The target is the zinc D-Ala-D-Ala carboxypeptidase from Anaerofustis, possibly a single domain of it.

Target sequence: MAVKKYSLKKQGNLALSKNFKVKEFACKDGDTILIDSDLITYLQKIRDHFGKPVRITSGYRTVAYNAKIGGATGSYHTKGQAADSVISGVKPDDIAKYAESLGCLGIGSYNDDMFNHIDTRKIKFYWRNQSCTAVSTFGGGKTTKPTLKKGVVNVDWVKKLQTALNTKNKSGLKVDGDFGAKTDIAVKAYQKAKGLLVDGIVGNKTWAALGL

Starting binder, a 73-residue minibinder: MTLEIELDSFNASEQAQKIAELMKKKGADTLKLKTKDGIKYSILRNKEGNELLVMFRDKDGKPIPFSVPLPKQ

Computed backbone of the complex, before any changes:
């Protein structure tokens, strides 16, 4: 959503939400803090859901500090879009599952080290540290279906869509997870066949018609 | 598939594209890398192929994860 700039000295005690203040996201070096308002929205919802303090162990990192600790150029922490956090007594995979249900697209679960990374990236990347694997889900997506349209990147859900279109409307799509022109045409044909708005956008009504 | 390689040194920002291309060519989801100074990295691809995740532990054993964006194309 919106990355805003803050001063630790002038605004450290400013509330970003009910339970989060600017100073909690400060880098060890410097006065400037960048914070994406979408990150705070996720963190406050996580706080509300688990009912326990969310301790931010790493928020904004200056470019210089990020480089000092071995981080790559362009890290989401240097953009004010990421936080590493701990909720005492709550397993990181459970936090990750809930964050997924909120629509967060950048989630790392560190069950052995007992913390999570979340960020506001636009293309999904989930991982578990203990297995050193990328994962497609923490199980938090079953109750909320994404809105899909041409150009949206969501490999797993686009594959589900393509499979459903093949089953329900014999669309003959390659199940490749790419919502391109052929998938767009197939969605519109299905929408027309089911008497839906023919817009190529897979929302609640189109998902329901597909039986999902 | 996991690939394992050794390098004299590793700079994720400079080497990410070459590593991503190698992983794609070999069909590898994970690459394990050790440098001459003994640092071990685990490198993952996401399904979209637009980023790598680099994971290593610092001298104190703390996990240092970060993503490296890859150029479009």
């Amino acid at each position: 959503m919106a990355v805003k700039k803050y001063s630790l000295k002038k605004q450290g005690n400013l509330a970003l939400s009910k339970n989060f203040k600017v100073k909690e996201f400060a880098c060890k070096d410097g006065d400037t803090i960048l914070i994406d308002s979408d990150l705070i929205t996720y963190l406050q919802k996580i706080r509300d859901h688990f009912g326990k303090p969310v301790r931010i162990t790493s928020g904004y990192r200056t470019v210089a500090y990020n480089a000092k600790i071995g981080g790559a150029t362009g890290s989401y922490h240097t953009k004010g879009q990421a936080a590493d956090s701990v909720i005492s007594g709550v397993k990181p995979d459970d936090i990750a599952k809930y964050a997924e249900s909120l629509g967060c697209l950048g989630i790392g679960s560190y069950n052995d080290d007992m913390f999570n990374h979340i960020d506001t990236r636009k293309i999904k990347f989930y991982w578990r540290n203990q297995s050193c694997t990328a994962v497609s889900t923490f199980g938090g997506g079953k109750t909320t279906k994404p809105t899909l349209k041409k150009g949206v990147v969501n490999v797993d859900w686009v594959k589900k869509l393509q499979t459903a279109l093949n089953t329900k409307n014999k669309s003959g799509l390659k199940v490749d997870g790419d919502f391109g022109a052929k998938t767009d045409i197939a969605v519109k044909a299905y929408q027309k066949a089911k008497g839906l708005l023919v817009d190529g956008i897979v929302g609640n009504k189109t998902w329901a018609a597909l039986g999902l | 598939m996991t690939l394992e390689i050794e390098l004299d040194s590793f700079n994720a920002s400079e080497q990410a594209q070459k590593i991503a291309e190698l992983m794609k060519k070999k069909g590898a989801d994970t690459l394990k890398l050790k440098t001459k100074d003994g640092i071990k990295y685990s490198i993952l691809r996401n399904k979209e192929g637009n980023e790598l995740l680099v994971m290593f532990r610092d001298k104190d054993g703390k996990p240092i994860p970060f993503s490296v964006p890859l150029p479009k194309q």

The structures and the changes in binding described here are all computed, the latter from how favorably a structure prediction model rates each variant's interface; nothing has been measured.

The first mutant, N46L+K47Q, changes two neighboring residues in the loop after the binder's third strand. Its predicted binding is much weaker than that of the parent sequence, which is kept. In the parent, N46 lies against the target's F125, while K47 has no lasting contact with the target. The model does not place the mutant reliably, so its new contacts cannot be read. N46L exchanges a polar side chain for a greasy one and K47Q removes a positive charge; either may contribute, and the pair does not show which matters more.

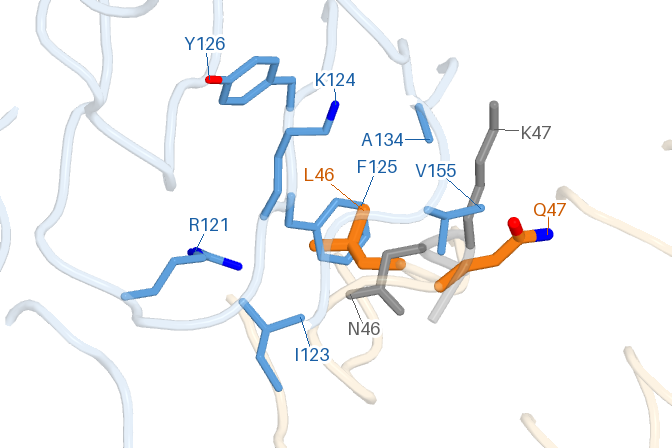
N46L and K47Q laid onto the parent's pose, with the old side chains in gray, the new ones in orange and target residues including R121, I123, K124 and F125 in blue. Here and below, any dashes link polar atoms that lie close in one sampled model; the text goes by what most predictions agree on, which may be fewer bonds.

L44R+P65L combines a mutation in strand 3 with one in strand 5. Predicted binding falls far below that of the parent sequence, which again stays in place. The parent's L44 sits among F125, C132 and T133 of the target, and its P65 rests against the target's Y110. No dependable pose emerges for the mutant. A likely reason is that L44R brings a charge into a largely nonpolar contact, whereas P65L keeps a nonpolar side chain. Even so, the two mutations are not separated here.

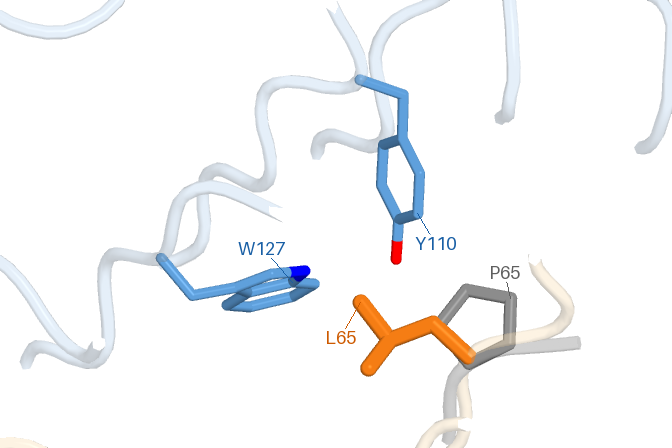
P65L laid onto the parent's pose, beside Y110 and W127 of the target.

In L44Q+E48D, the strand 3 leucine becomes glutamine and a loop glutamate is shortened to aspartate. The mutant is predicted to bind much more weakly, and the parent sequence is unchanged. Before mutation, L44 touches the target's F125, C132 and T133, while E48 leans on I123. The mutant's own placement is too uncertain to reveal replacement contacts. Glutamine is polar and so probably suits the surroundings of L44 less well than leucine. E48D keeps the negative charge but shortens its reach, and its share of the loss is unknown.

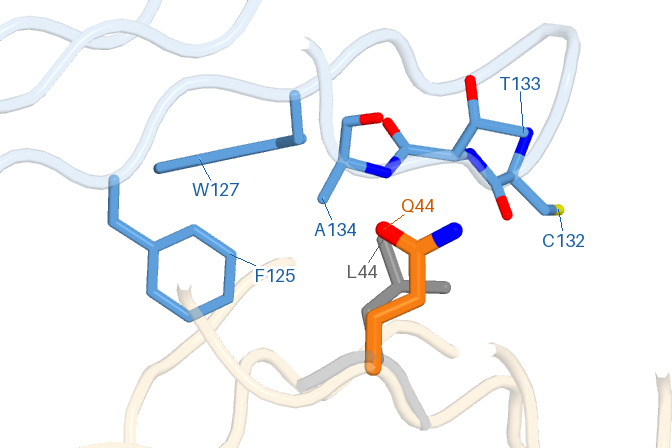
L44Q laid onto the parent's pose, near F125, W127, C132, T133 and A134 of the target.

P65H is a single mutation in strand 5, at the position facing the target's Y110. It gives much stronger predicted binding and becomes the new parent sequence. The original proline only rests against Y110. The histidine keeps that contact, adds hydrogen bonds to Y110 and H117, and also lies against H117 and W127. The gain plausibly comes from a side chain that is both aromatic and polar, which can stack with aromatic neighbors and hydrogen-bond to them, as proline's side chain cannot.

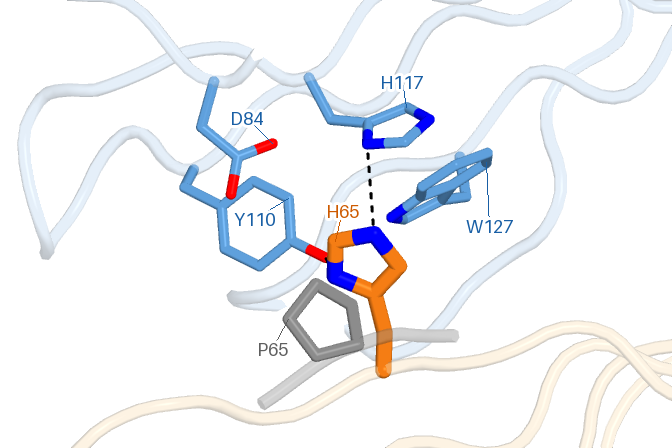
P65H beside D84, Y110, H117 and W127 of the target.

L44Y+L52I, made in the P65H background, alters strand 3 and strand 4. Predicted binding becomes much weaker, so P65H remains the parent sequence. There, L44 contacts the target's F125, C132, T133 and A134, while L52 only grazes F125. The mutant has no reliably predicted position on the target. Tyrosine is bulkier than leucine and carries a polar hydroxyl, so it may fit poorly at position 44. L52I is a milder change in shape, but its effect is not isolated.

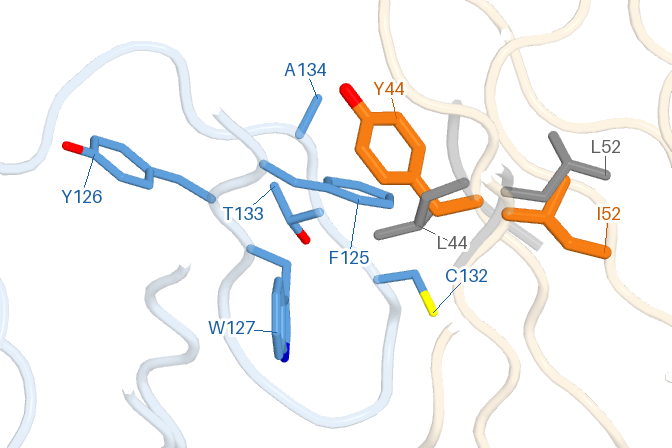
L44Y and L52I near F125, Y126, W127, C132, T133 and A134 of the target.

P69F places a large aromatic residue near the end of strand 5, where the parent's proline has no lasting contact with the target. The result is much weaker predicted binding, and the mutation is not carried forward. F69 does find new neighbors, lying against the target's G74 and Y76. Elsewhere, N46 loses its hydrogen bond to the backbone of K124, and N50 no longer rests on I123. The losses agree with the direction of the change, but the contacts do not show how a mutation at position 69 would cause them.

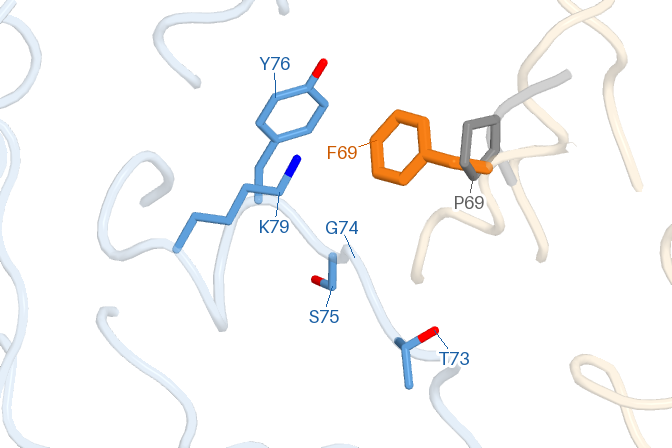
P69F beside T73, G74, S75, Y76 and K79 of the target.

E51M replaces a charged strand 4 residue with a nonpolar one of similar length. Predicted binding is much weaker, leaving P65H as the parent sequence. E51 forms a hydrogen bond to the target's Y76 and a salt bridge with R121, and it also lies against F125. M51 retains only the F125 contact. The simplest inference is that methionine, having no charge, cannot replace the glutamate's pairing with R121. The hydrogen bond from N46 to the backbone of K124 disappears as well.

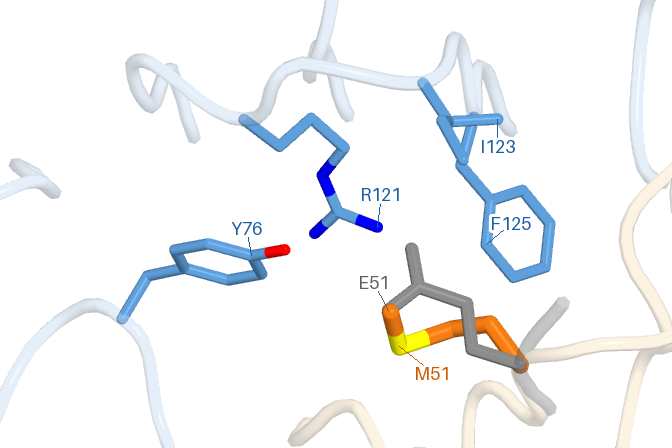
E51M beside Y76, R121, I123 and F125 of the target.

A12P+S67E joins a mutation in the first helix to one in strand 5. Predicted binding is stronger, and both mutations pass into the new parent sequence. Position 12 has no lasting contact with the target either before or after. S67, by contrast, only lightly meets T73, Y76 and R121, while E67 lies against Y76 and forms a salt bridge with R121. It also sits close to D119, a like charge that should be unfavorable, and H65 loses its packing against Y110. The new salt bridge is a plausible source of the gain, but a contribution from A12P cannot be excluded.

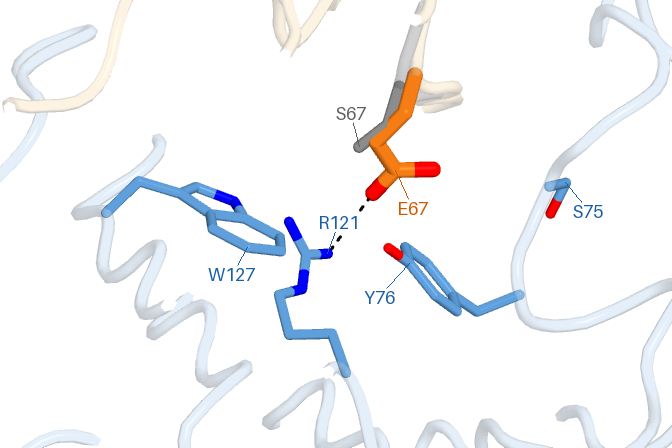
S67E beside S75, Y76, R121 and W127 of the target.

M55N+E67S changes a strand 4 methionine and returns position 67 to serine, leaving A12P in place. This mutant has weaker predicted binding than the parent sequence, which is retained. M55 touches the target's C132. N55 gains hydrogen bonds to Y110 and to the backbone of N129 and Q130, and lies against Y110, Q130 and C132. S67 gives up the salt bridge with R121 and keeps only light contacts. Loss of that charge pairing may outweigh the new polar contacts. Other contacts shift too: S42 gains some, while T30 loses its hydrogen bond to the backbone of C132. The separate effects therefore remain unresolved.

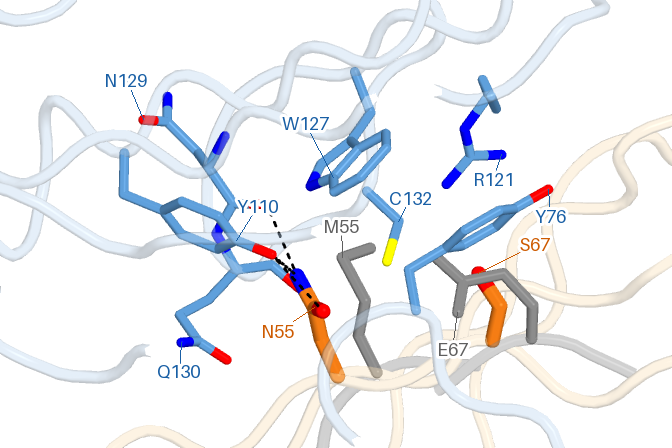
M55N and E67S among Y76, Y110, R121, W127, N129, Q130 and C132 of the target.

F56Y+R57K makes two conservative-looking changes in strand 4. Predicted binding nevertheless drops by a large amount, and the parent sequence stands. F56 lies against the target's G70; Y56 instead hydrogen-bonds to the backbone of I69. R57 forms a salt bridge with D113 and a hydrogen bond to N129, while K57 makes no lasting contact. Lysine keeps the positive charge but is shorter than arginine and has fewer groups for hydrogen bonding, which may explain those losses. The contribution of F56Y is not known separately.

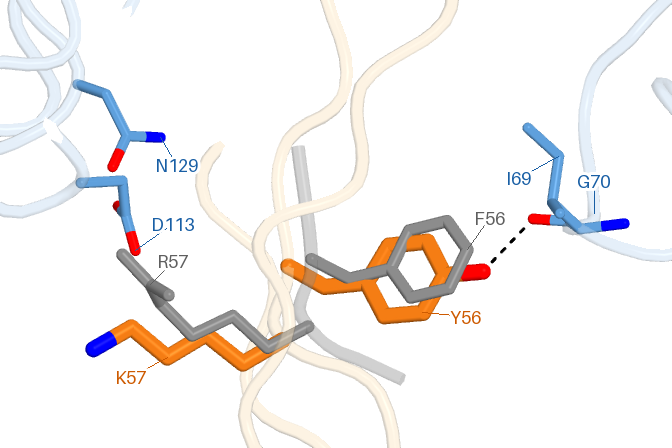
F56Y and R57K beside I69, G70, D113 and N129 of the target.

I64V trims one carbon from a strand 5 side chain. Predicted binding is essentially unchanged, and the parent sequence keeps its isoleucine. I64 rests against the target's I69, whereas V64 makes only light contact with I69 and G71. Both side chains are nonpolar and branched, so the small loss of size appears to be tolerated.

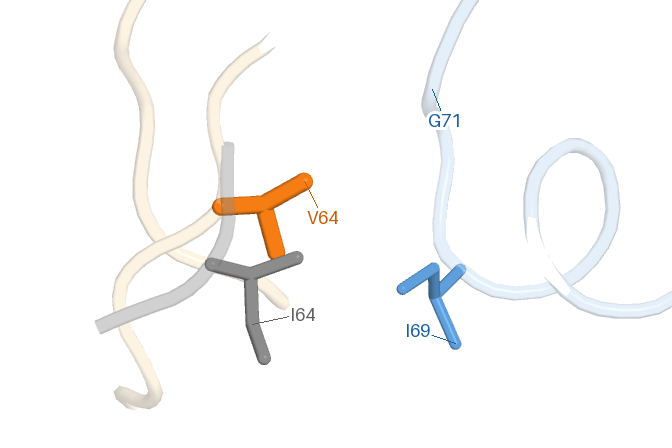
I64V beside I69 and G71 of the target.

N50A+I64V repeats that valine mutation and adds one in the loop before strand 4. Predicted binding is weaker, so neither mutation is adopted. N50 leans on the target's I123, and A50 is too short to maintain a lasting contact. V64 again makes only light contact, now with I69, G70 and G71. Because I64V alone leaves predicted binding about level, the decline points toward N50A, although an effect of the combination remains possible.

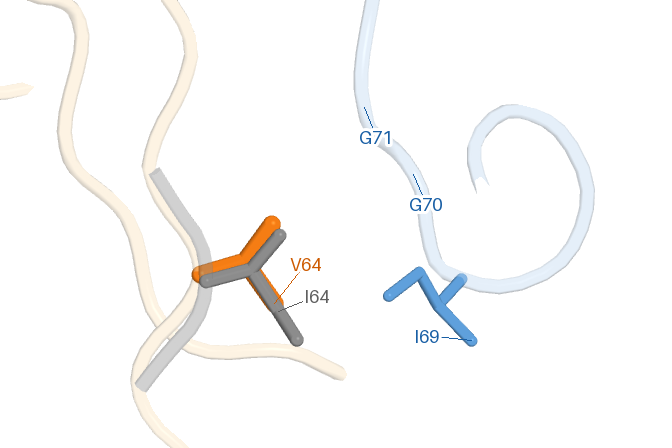
I64V, from the mutant that also carries N50A, beside I69, G70 and G71 of the target.

K32Q+N46H pairs a strand 2 mutation with another change in the loop after strand 3. The mutant shows weaker predicted binding, and the parent sequence is unchanged. Q32 brushes C132, where K32 has no lasting contact. H46 keeps the hydrogen bond to the backbone of K124 and the contact with F125, and adds I123. However, E48 and N50 lose their contacts with I123, and E51 loses its contact with F125. The bulkier histidine may crowd out these neighbors, but K32Q could also contribute.

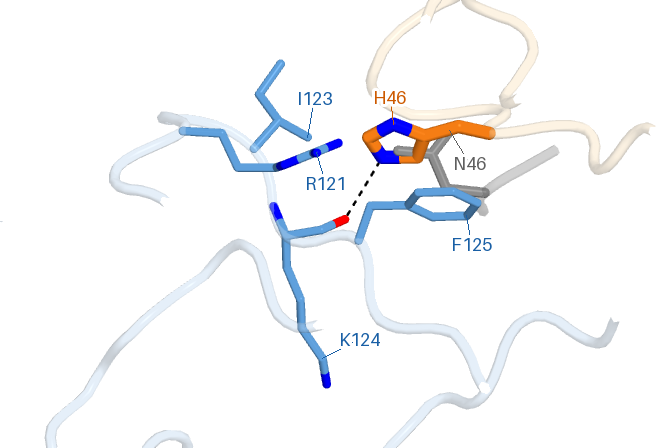
N46H beside R121, I123, K124 and F125 of the target.

R45L replaces a positively charged residue beside N46 with a nonpolar one. Predicted binding is much weaker, and R45 stays in the parent sequence. Direct contact hardly changes, since both side chains only skim the target's F125 and A134. Two hydrogen bonds vanish elsewhere: T30 to the backbone of C132, and N46 to the backbone of K124. These losses fit the decline, but the contacts at position 45 do not explain its size.

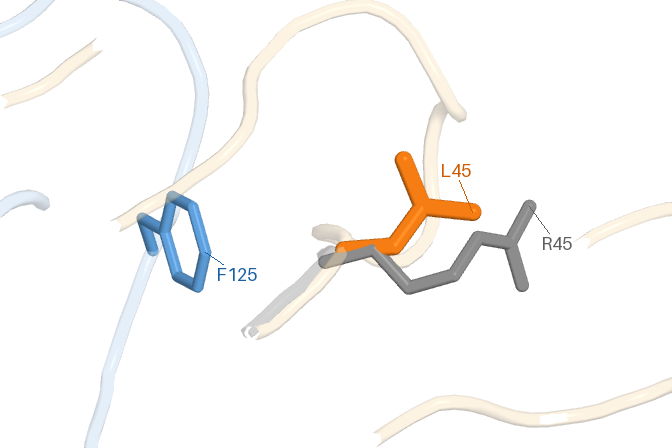
R45L beside F125 of the target.

F66L replaces a strand 5 aromatic residue with a smaller aliphatic one. It leads to much weaker predicted binding and is not carried forward. Both F66 and L66 lie against the target's G71 and A72, so the local contacts look alike. Farther away, L44 loses W127 and F56 loses G70. The flat, wider phenylalanine may cover this small-residue surface better, though the contact pattern alone does not establish that.

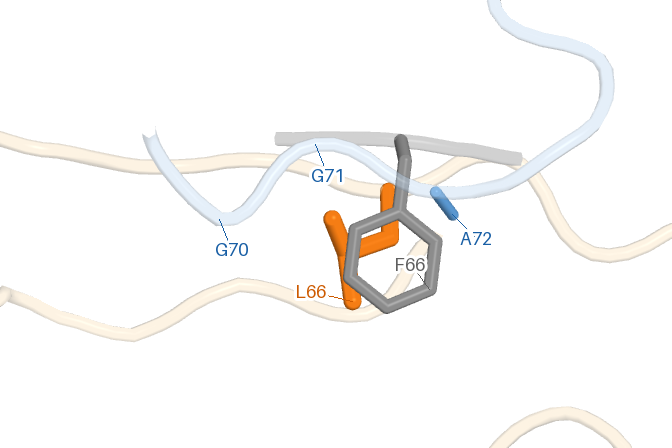
F66L beside G70, G71 and A72 of the target.

The best design overall is the starting binder with A12P, P65H and S67E, and its predicted binding is much stronger than at the start.

Final binder: MTLEIELDSFNPSEQAQKIAELMKKKGADTLKLKTKDGIKYSILRNKEGNELLVMFRDKDGKPIHFEVPLPKQ

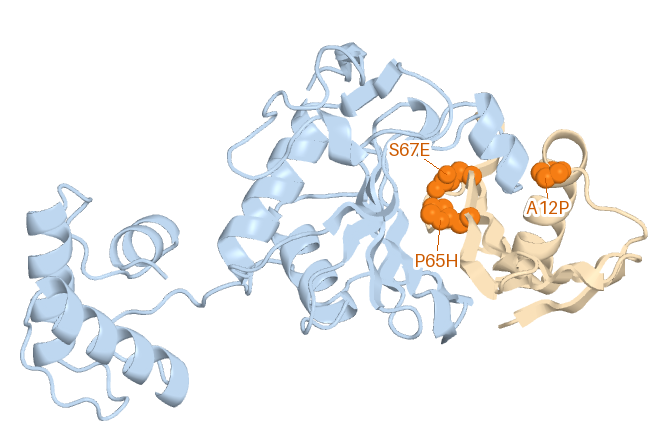
The whole final complex, with the target in pale blue, the binder in pale orange, and the side chains that differ from the start as orange spheres.

Taken together, the predictions favor a binder that matches several distinct surfaces on this target. Around F125, W127, C132 and T133, they favor leucine at position 44. Arginine, glutamine and tyrosine all accompany large predicted losses there, though each was tested with a second mutation. Beside Y110, H117 and W127, histidine at position 65 is the clearest gain, because P65H was tested alone.

Charge matters on both sides of the interface. The target's R121 favors acidic partners: E51 is supported by a single mutation, and E67 by a gain shared with A12P. D113 pairs with R57, and the predictions favor keeping arginine over lysine, with the caveat that F56Y was present too. Near G71 and A72, phenylalanine at position 66 is preferred to leucine, while position 64 accepts either isoleucine or valine.

The loops deserve restraint. Asparagine is favored at position 46 over leucine or histidine, and probably at position 50 over alanine, but these comparisons all come from paired mutations. R45 is worth keeping despite its slight contact with the target. What the predictions advise against is removing the acid at position 51, putting polar or bulkier side chains at position 44, or adding a large aromatic at position 69 merely to gain contact.